Substitutions in a nanobody against a SpoIIAA-like protein

The target was a SpoIIAA-like protein from Flavobacteriaceae.

Target sequence: MRIEDSIYKDKYVKKITIEIGELYFFERFIVSEINEGAHFTWTIAEKIINHAYDHYGKDIKVVYIANRINTYNINPQDWLNFYKERHHLEGLAIVAYTKLGLMNVVLEKIFTQTRLKKFNNLDDAIKWALSLEDSRNLKATNEF

Starting nanobody, numbered sequentially along the chain: EVQLVESGGGLVQAGGSLRLSCVASGITSNLDFAAWYRQPPGNERDWVATILGSYTTYADSVKGRFTVSRDNAKNTLYLQMNSLEPEDTATYYCWDAQTEIWGQGTLVTVSS

Predicted complex (target, then binder):
């Protein structure tokens, strides 16, 4: 389900169009919807990181939700760049509506030792993203 | 202790071929996610090729001429370099993702 077709269409605070798709910035996580057959390069990832810094600040690690309504690949030439920088994320959620195939192997090897979780629906991915942020906020505030 | 040792470098004429080897020793890395880099004299280290499981990818400058492969039984990563050009002159390094260790490098010199 696309963000714009979901109950979340009125809940994102910023939408950014990039060369290969759309980014939806929520208060506490990002959702991407990438075009069919796109090559997700490290150059594109750097642009997304800069947008996240502009929106959330440099000191915040975010949860990133890849809503894979279309099939695309992490550009093989950049697998090592994604690997080296994998710890910038608080978490990575993969919403897949079809089998991931090769991308399953690539994601697990690149994002080893990170919070990577796979889902078959957008709602469960968003719930997971919120649970990571809420645990950190409760720890920090001690207001209960 | 994990070490990566490159070998097979040397002097070759343009149009020639070399096969580089990278042997992992000491520890469990099988070079399943690994790469070749090169550093031309007086320049920065550039990416050449990556292997991830059975999948490979190459820099545009070497695509079609270089082939990366792995022998799991020997815990060895290979770089087959064909149709060598003077611009391929560099120190070649292997890198293992699991251990994040570099090898010492092996020098390849391609003469005109």
């Amino acid at each position: 389900m696309r963000i714009e077709d979901s109950i979340y269409k009125d809940k994102y605070v910023k939408k950014i169009t990039i060369e290969i798709g759309e980014l939806y910035f929520f208060e506490r996580f990002i959702v991407s919807e990438i075009n069919e057959g796109a090559h997700f390069t490290w150059t594109i990832a750097e642009k997304i990181i800069n947008h996240a810094y502009d929106h959330y600040g440099k000191d915040i690690k975010v949860v990133y939700i890849a809503n894979r309504i279309n099939t695309y690949n992490i550009n093989p030439q950049d697998w090592l760049n994604f690997y080296k920088e994998r710890h910038h994320l608080e978490g990575l959620a993969i919403v897949a509506y079809t089998k991931l195939g090769l991308m399953n192997v690539v994601l697990e090897k690149i994002f080893t030792q990170t919070r990577l979780k796979k889902f078959n629906n957008l709602d469960d991915a968003i719930k997971w993203a919120l649970s990571l942020e809420d645990s950190r906020n409760l720890k920090a505030t001690n207001e209960f | 202790e994990v070490q990566l040792v490159e070998s097979g470098g040397g002097l070759v004429q343009a149009g020639g071929s070399l096969r580089l080897s990278c042997v992992a020793s000491g520890i469990t890395s099988n070079l399943d996610f690994a790469a070749w880099y090169r550093q031309p004299p007086g320049n920065e280290r550039d990416w050449v090729a990556t292997i991830l499981g059975s999948y490979t990818t190459y820099a545009d400058s070497v695509k079609g001429r270089f082939t990366v492969s792995r022998d799991n039984a020997k815990n060895t990563l290979y770089l087959q370099m064909n149709s060598l050009e003077p611009e391929d002159t560099a120190t070649y390094y292997c890198w293992d993702a699991q251990t994040e260790i570099w090898g010492q490098g092996t020098l390849v010199t391609v003469s005109s």

All structures and binding effects here were computed rather than measured, and could be mistaken.

Trial 1 combined D32F in CDR1 with T50R in CDR2. Under these substitutions, predicted affinity fell far below that of the starting design, which remained the current lead. The binder's Asp32 had formed a salt bridge with the target's Lys109, and its Thr50 had rested against the target's Leu80. The variant could not be placed reliably on the target. Phenylalanine cannot form a salt bridge, and arginine brings bulk and charge to a hydrophobic contact, so either could have been responsible.

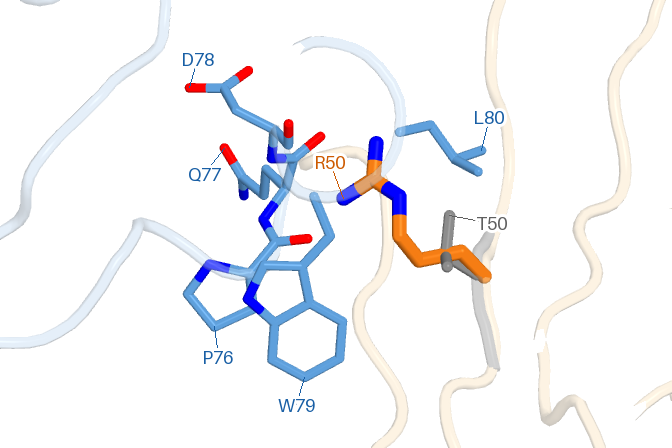
T50R laid onto the earlier pose near target Pro76, Gln77, Trp79 and Leu80, with the old side chain gray, the new one orange and target residues blue. These views use one predicted model apiece and draw its polar contacts as dashes; the text counts only contacts that most of the models share.

Trial 2 made Q98I in CDR3. This variant, set against the current lead, was a weaker predicted binder. The binder's Gln98 had only grazed the target's Tyr83, and isoleucine yielded no dependable model of the complex. So marginal a contact explained little, though a branched, nonpolar side chain may have suited this loop position poorly.

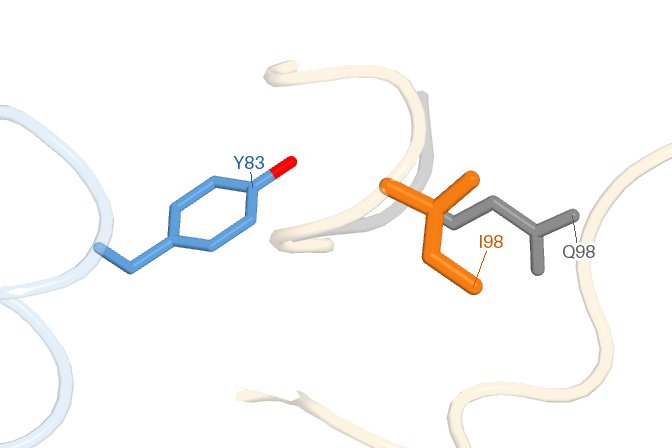
Q98I laid onto the earlier pose beside target Tyr83.

Trial 3 tested E100Y, also in CDR3. Introduced into the binder, it compromised the computed affinity. The binder's Glu100 had lain against the target's Tyr83 and made a salt bridge with its Arg86. The variant's position was uncertain, but tyrosine lacks the negative charge for that pairing, which probably contributed to the loss.

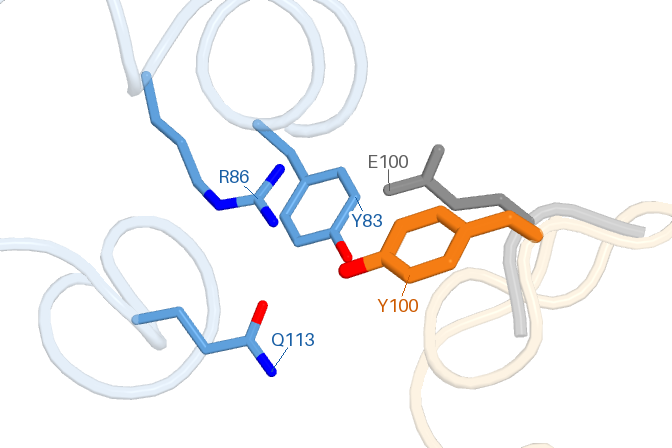
E100Y laid onto the earlier pose near target Tyr83, Arg86 and Gln113.

Trial 4 made T57S in CDR2. Predicted binding by this variant trailed that of the current lead. The binder's Thr57 had packed against the target's Pro76, whereas the serine variant had no well-defined binding mode. Serine keeps the hydroxyl and drops the methyl group, suggesting that this small nonpolar surface was useful next to the proline ring.

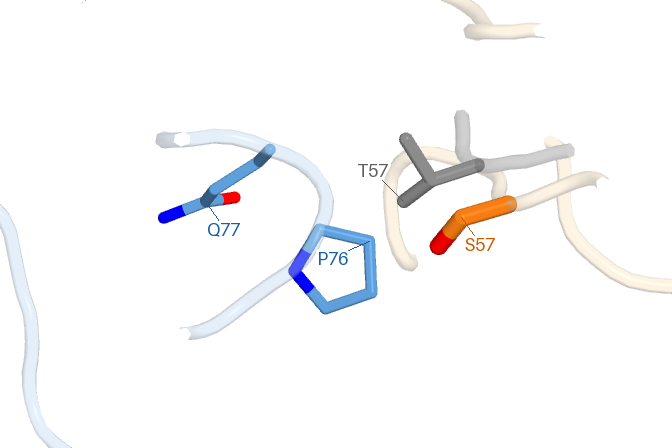
T57S with target Pro76 and Gln77.

Trial 5 paired F33D in CDR1 with Y58L in CDR2. The predicted consequence was weakened binding. The binder's Phe33 had sat among the target's Trp79, Leu80, Tyr83 and Ile110, while the backbone of its Tyr58 had hydrogen-bonded to the target's Gln77. No reliable pose emerged for the variant. Burying a carboxylate among hydrophobic groups is usually costly, and leucine can still make backbone hydrogen bonds, so F33D was the likelier cause, although the two effects were not separated.

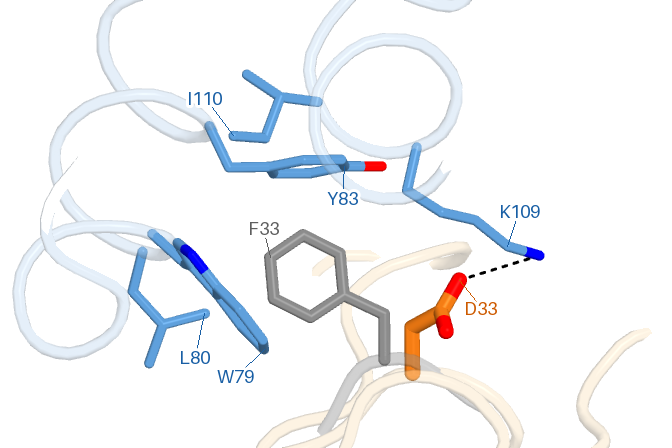
F33D with target Trp79, Leu80, Tyr83, Lys109 and Ile110.

Trial 6 tested W95V in CDR3. The variant's modelled grip on the target was looser than before. The binder's Trp95 had spanned Leu80, Tyr83 and Lys84 along a target helix. With valine, the arrangement of the complex was unclear, presumably because so short a side chain could not cover the surface that the broad indole ring had.

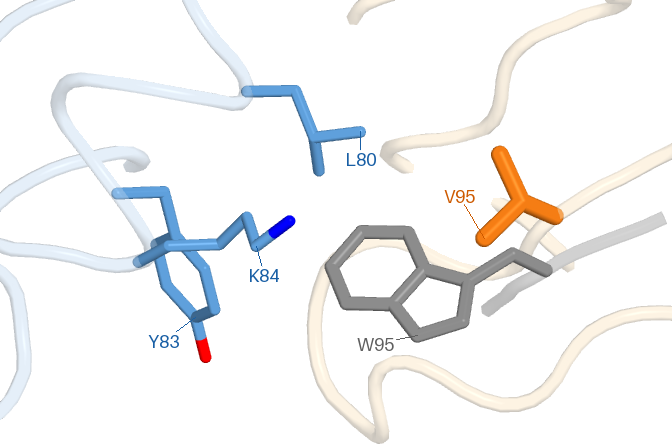
W95V with target Leu80, Tyr83 and Lys84.

Trial 7 made L52F in CDR2. Under L52F, the expected affinity moved downward. The binder's Leu52 had fitted against the target's Trp79 and Lys109, and the phenylalanine variant could not be positioned with confidence. Both side chains are hydrophobic, so shape was the more plausible problem, with a rigid ring fitting less easily than an aliphatic chain.

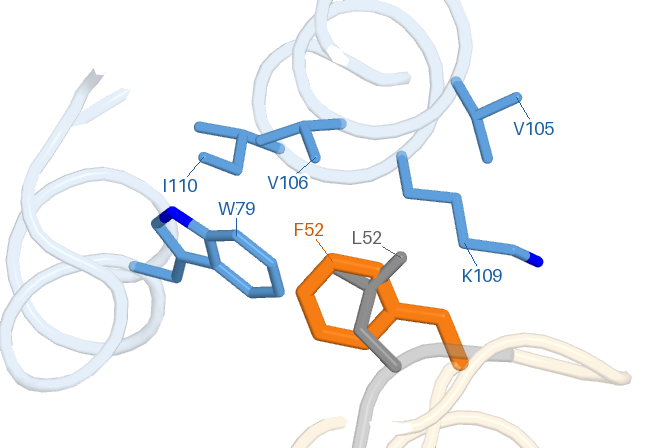
L52F with target Trp79, Val105, Val106, Lys109 and Ile110.

Trial 8 tested F33Y in CDR1. This variant, set against the current lead, was a much stronger predicted binder and took its place. Like phenylalanine, the binder's Tyr33 packed against the target's Leu80 and Tyr83. It left Trp79 and Ile110, but now lay against Lys109 and hydrogen-bonded to that residue's backbone. The added hydroxyl probably gave the ring a polar anchor.

The pose shifted as well. The binder's Trp47 reached the target's Pro76, its Leu52 reached Ile110 and its Thr57 reached Trp79. Meanwhile, the binder's Ala35 and Tyr37 moved off the target's Leu80, and the salt bridge from its Asp32 to Lys109 disappeared. The gain may therefore have reflected the new seating as well as the hydrogen bond.

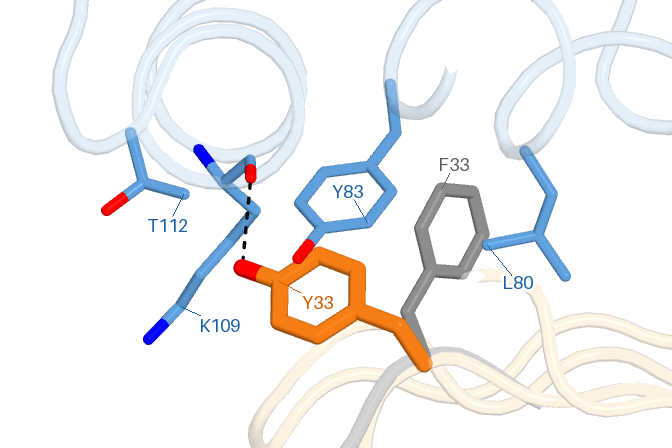
F33Y, with the old binder laid onto the new pose, near target Leu80, Tyr83, Lys109 and Thr112.

Trial 9 made I51F in CDR2. Introduced into the current lead, it severely compromised predicted affinity. The binder's Ile51 had scarcely brushed the target's Leu80, and the variant gave no trustworthy pose. Direct contacts did not account for so large an effect. This position commonly faces into the nanobody, so a larger ring may have disturbed the support for CDR2.

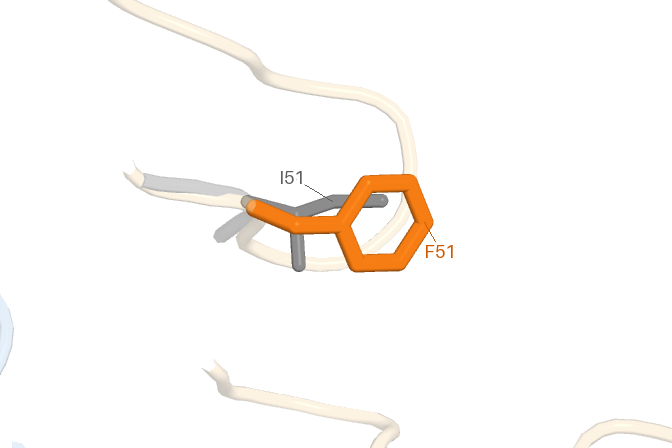
I51F laid onto the earlier pose, with no target residue close enough to be drawn.

Trial 10 combined L52M in CDR2 with Q98N in CDR3. Predicted binding by this variant surpassed that of the current lead, and both substitutions were carried forward. The binder's Met52 kept leucine's contacts with the target's Trp79, Lys109 and Ile110 and extended to Leu80. Its Asn98 stayed against the target's Tyr83, where Gln98 had come to rest, and added a hydrogen bond to it. The binder's Tyr55 also gained contact with the target's Val106. Flexible methionine may have filled a space that phenylalanine could not, and the shorter amide may have been better placed for hydrogen bonding, but neither substitution could be credited alone.

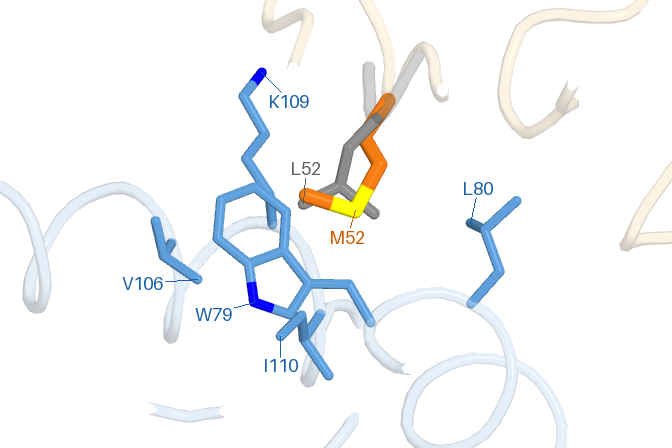
L52M with target Trp79, Leu80, Val106, Lys109 and Ile110.

Trial 11 paired Y55R in CDR2 with A97L in CDR3. The computed consequence was greatly weakened binding. The binder's Tyr55 had covered the target's Trp79, Leu102, Val105 and Val106, and its Ala97 had nestled against Leu80 and Tyr83. The variant's placement was unresolved. Arginine put a charge at a hydrophobic patch and leucine added bulk at a close contact, so either or both may have done the damage.

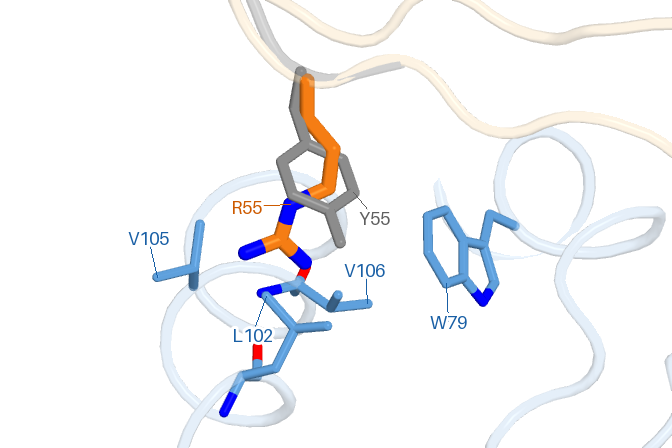
Y55R laid onto the earlier pose near target Trp79, Leu102, Val105 and Val106.

Trial 12 tested A97S alone. The variant's predicted grip was far looser than before. The binder's Ala97 had presented a methyl group near the target's Leu80 and Tyr83, and serine left no convincing pose. A large loss from so small a change suggested a snug, nonpolar site with no good partner for a hydroxyl.

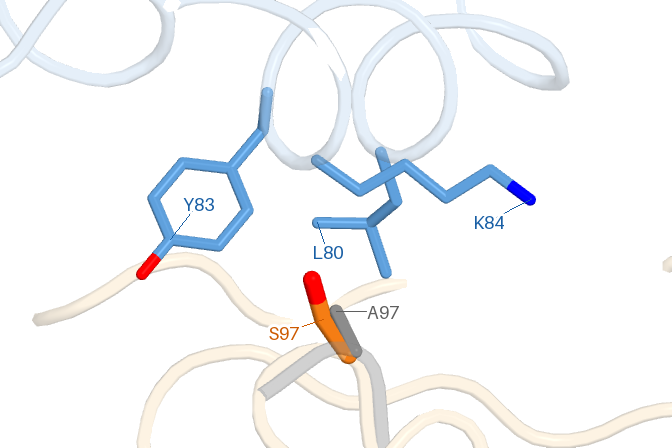
A97S laid onto the earlier pose near target Leu80, Tyr83 and Lys84.

Trial 13 made N30G in CDR1. Under N30G, the modelled affinity hardly moved, and the current lead was retained. Neither asparagine nor glycine at this binder position touched the target consistently, which fitted a side chain lying outside the interface.

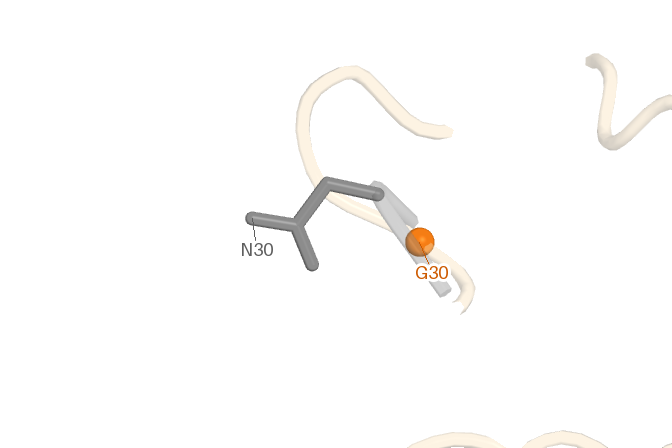
N30G, with no target residue close enough to be drawn.

Trial 14 tested Y55F in CDR2. This variant, set against the current lead, was predicted to be a roughly equivalent binder and was not adopted. The binder's Phe55 met the same target residues as tyrosine had: Trp79, Leu102, Val105 and Val106. The hydroxyl apparently contributed little at this hydrophobic patch.

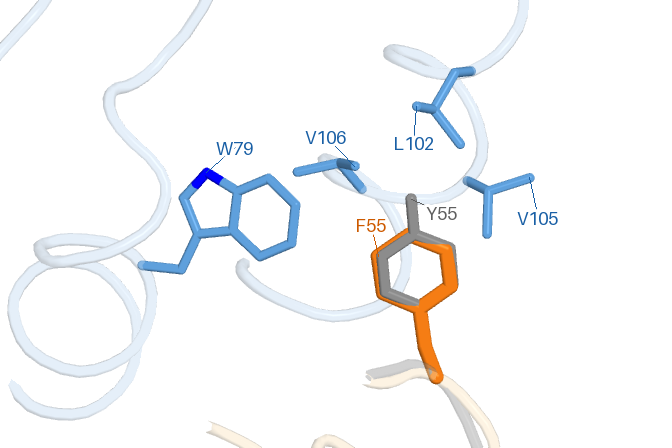
Y55F with target Trp79, Leu102, Val105 and Val106.

Trial 15 made Y55L. Introduced into the binder, it improved the predicted affinity, and the variant became the current lead. The binder's Leu55 retained contact with the target's Trp79 and Val106, gave up Leu102 and Val105, and picked up Lys109. An aromatic ring was thus apparently unnecessary. The compact aliphatic side chain may have fitted more closely against the tryptophan and the hydrocarbon stem of the lysine.

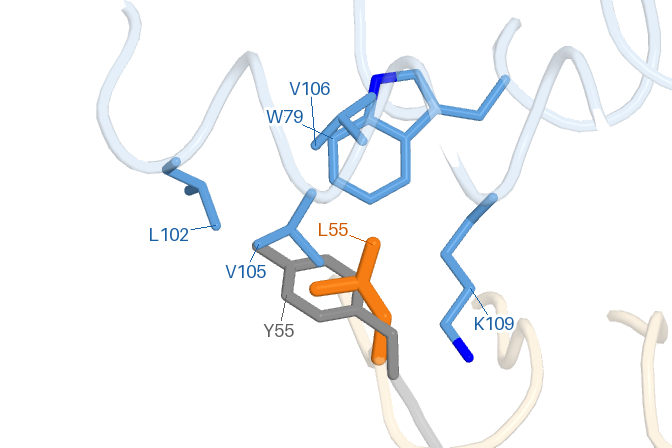
Y55L with target Trp79, Leu102, Val105, Val106 and Lys109.

Trial 16 tested Y33F, restoring the original CDR1 residue. Computed binding trailed far behind that of the current lead, so tyrosine stayed. The binder's Phe33 still packed against the target's Leu80, Tyr83 and Lys109, but the hydrogen bond to the Lys109 backbone was gone. The binder's Met52 traded the target's Leu80 and Ile110 for Val106, which its Leu55 no longer touched. The binder's Asp32 regained its salt bridge with Lys109 and its Tyr37 returned to Leu80, evidently without making up the difference. Since only a hydroxyl had been removed, the result supported its role in anchoring the interface.

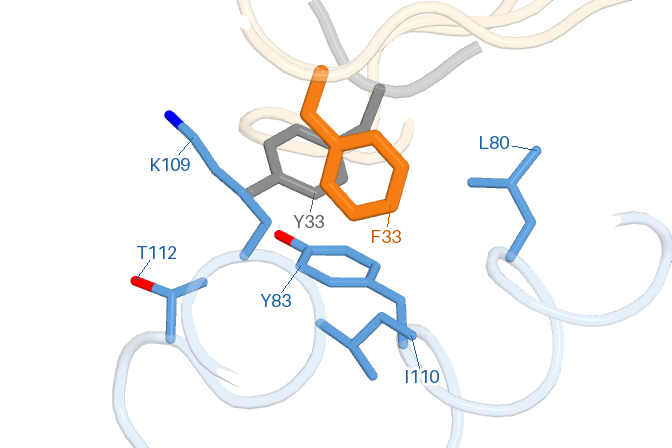
Y33F with target Leu80, Tyr83, Lys109, Ile110 and Thr112.

Trial 17 made A97P in CDR3. The predicted consequence was sharply weakened binding, and the substitution was discarded. Where the binder's Ala97 had touched the target's Leu80 and Tyr83, proline met only Tyr83. The binder's Glu100 also lost the salt bridge it made in the current lead with the target's Lys84. Proline restricts the backbone and removes its amide hydrogen, so it may have reshaped the loop. Together with the serine result, this suggested that the site needed a small, nonpolar residue with an ordinary backbone.

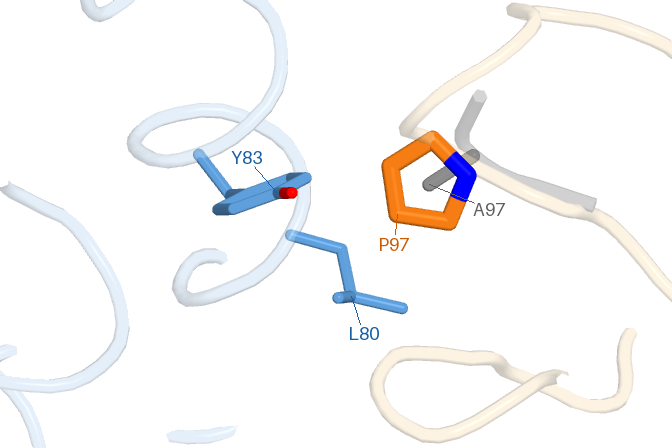
A97P with target Leu80 and Tyr83.

The best design overall came from trial 15 and carried F33Y, L52M, Y55L and Q98N. It was predicted to bind far better than the starting nanobody, with a confidently modelled interface.

Final sequence: EVQLVESGGGLVQAGGSLRLSCVASGITSNLDYAAWYRQPPGNERDWVATIMGSLTTYADSVKGRFTVSRDNAKNTLYLQMNSLEPEDTATYYCWDANTEIWGQGTLVTVSS

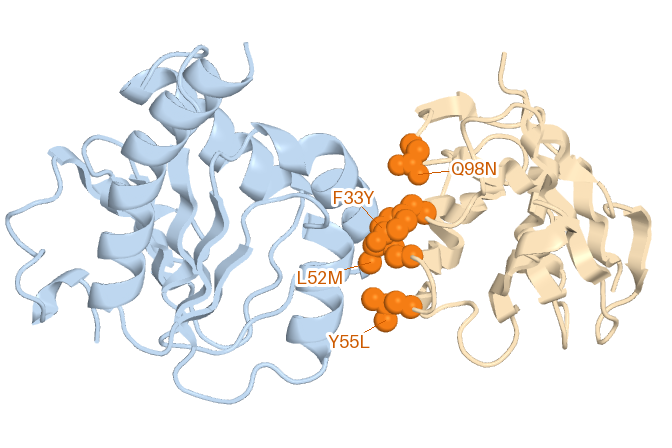
The whole final complex, with the target pale blue, the binder pale orange and the side chains that differ from the start as orange spheres.

Overall, the predictions favored a binder that covered the target's largely hydrophobic helical surface around Trp79, Leu80, Tyr83, Val106, Lys109 and Ile110, with a few well-placed polar contacts. The clearest preference was for tyrosine at binder position 33, packing against Leu80 and Tyr83 while hydrogen-bonding to the Lys109 backbone. In CDR2, they favored leucine over an aromatic ring at 55 and threonine over serine at 57, with the binder's Trp47 and Thr50 adding contacts near the target's Pro76 and Leu80. In CDR3, they favored a broad tryptophan at 95, a small alanine at 97 and an acidic residue at 100 within reach of the target's Lys84 or Arg86. Flexible methionine at 52 and hydrogen-bonding asparagine at 98 were supported as a pair.

The predictions argued against removing the hydroxyl at binder position 33, placing phenylalanine at 51 or 52, shrinking Trp95, using serine or proline at 97, and putting isoleucine at 98 or tyrosine at 100. Charged residues at the hydrophobic contacts made by positions 33, 50 and 55 also looked unfavorable, although each was tested only alongside another substitution.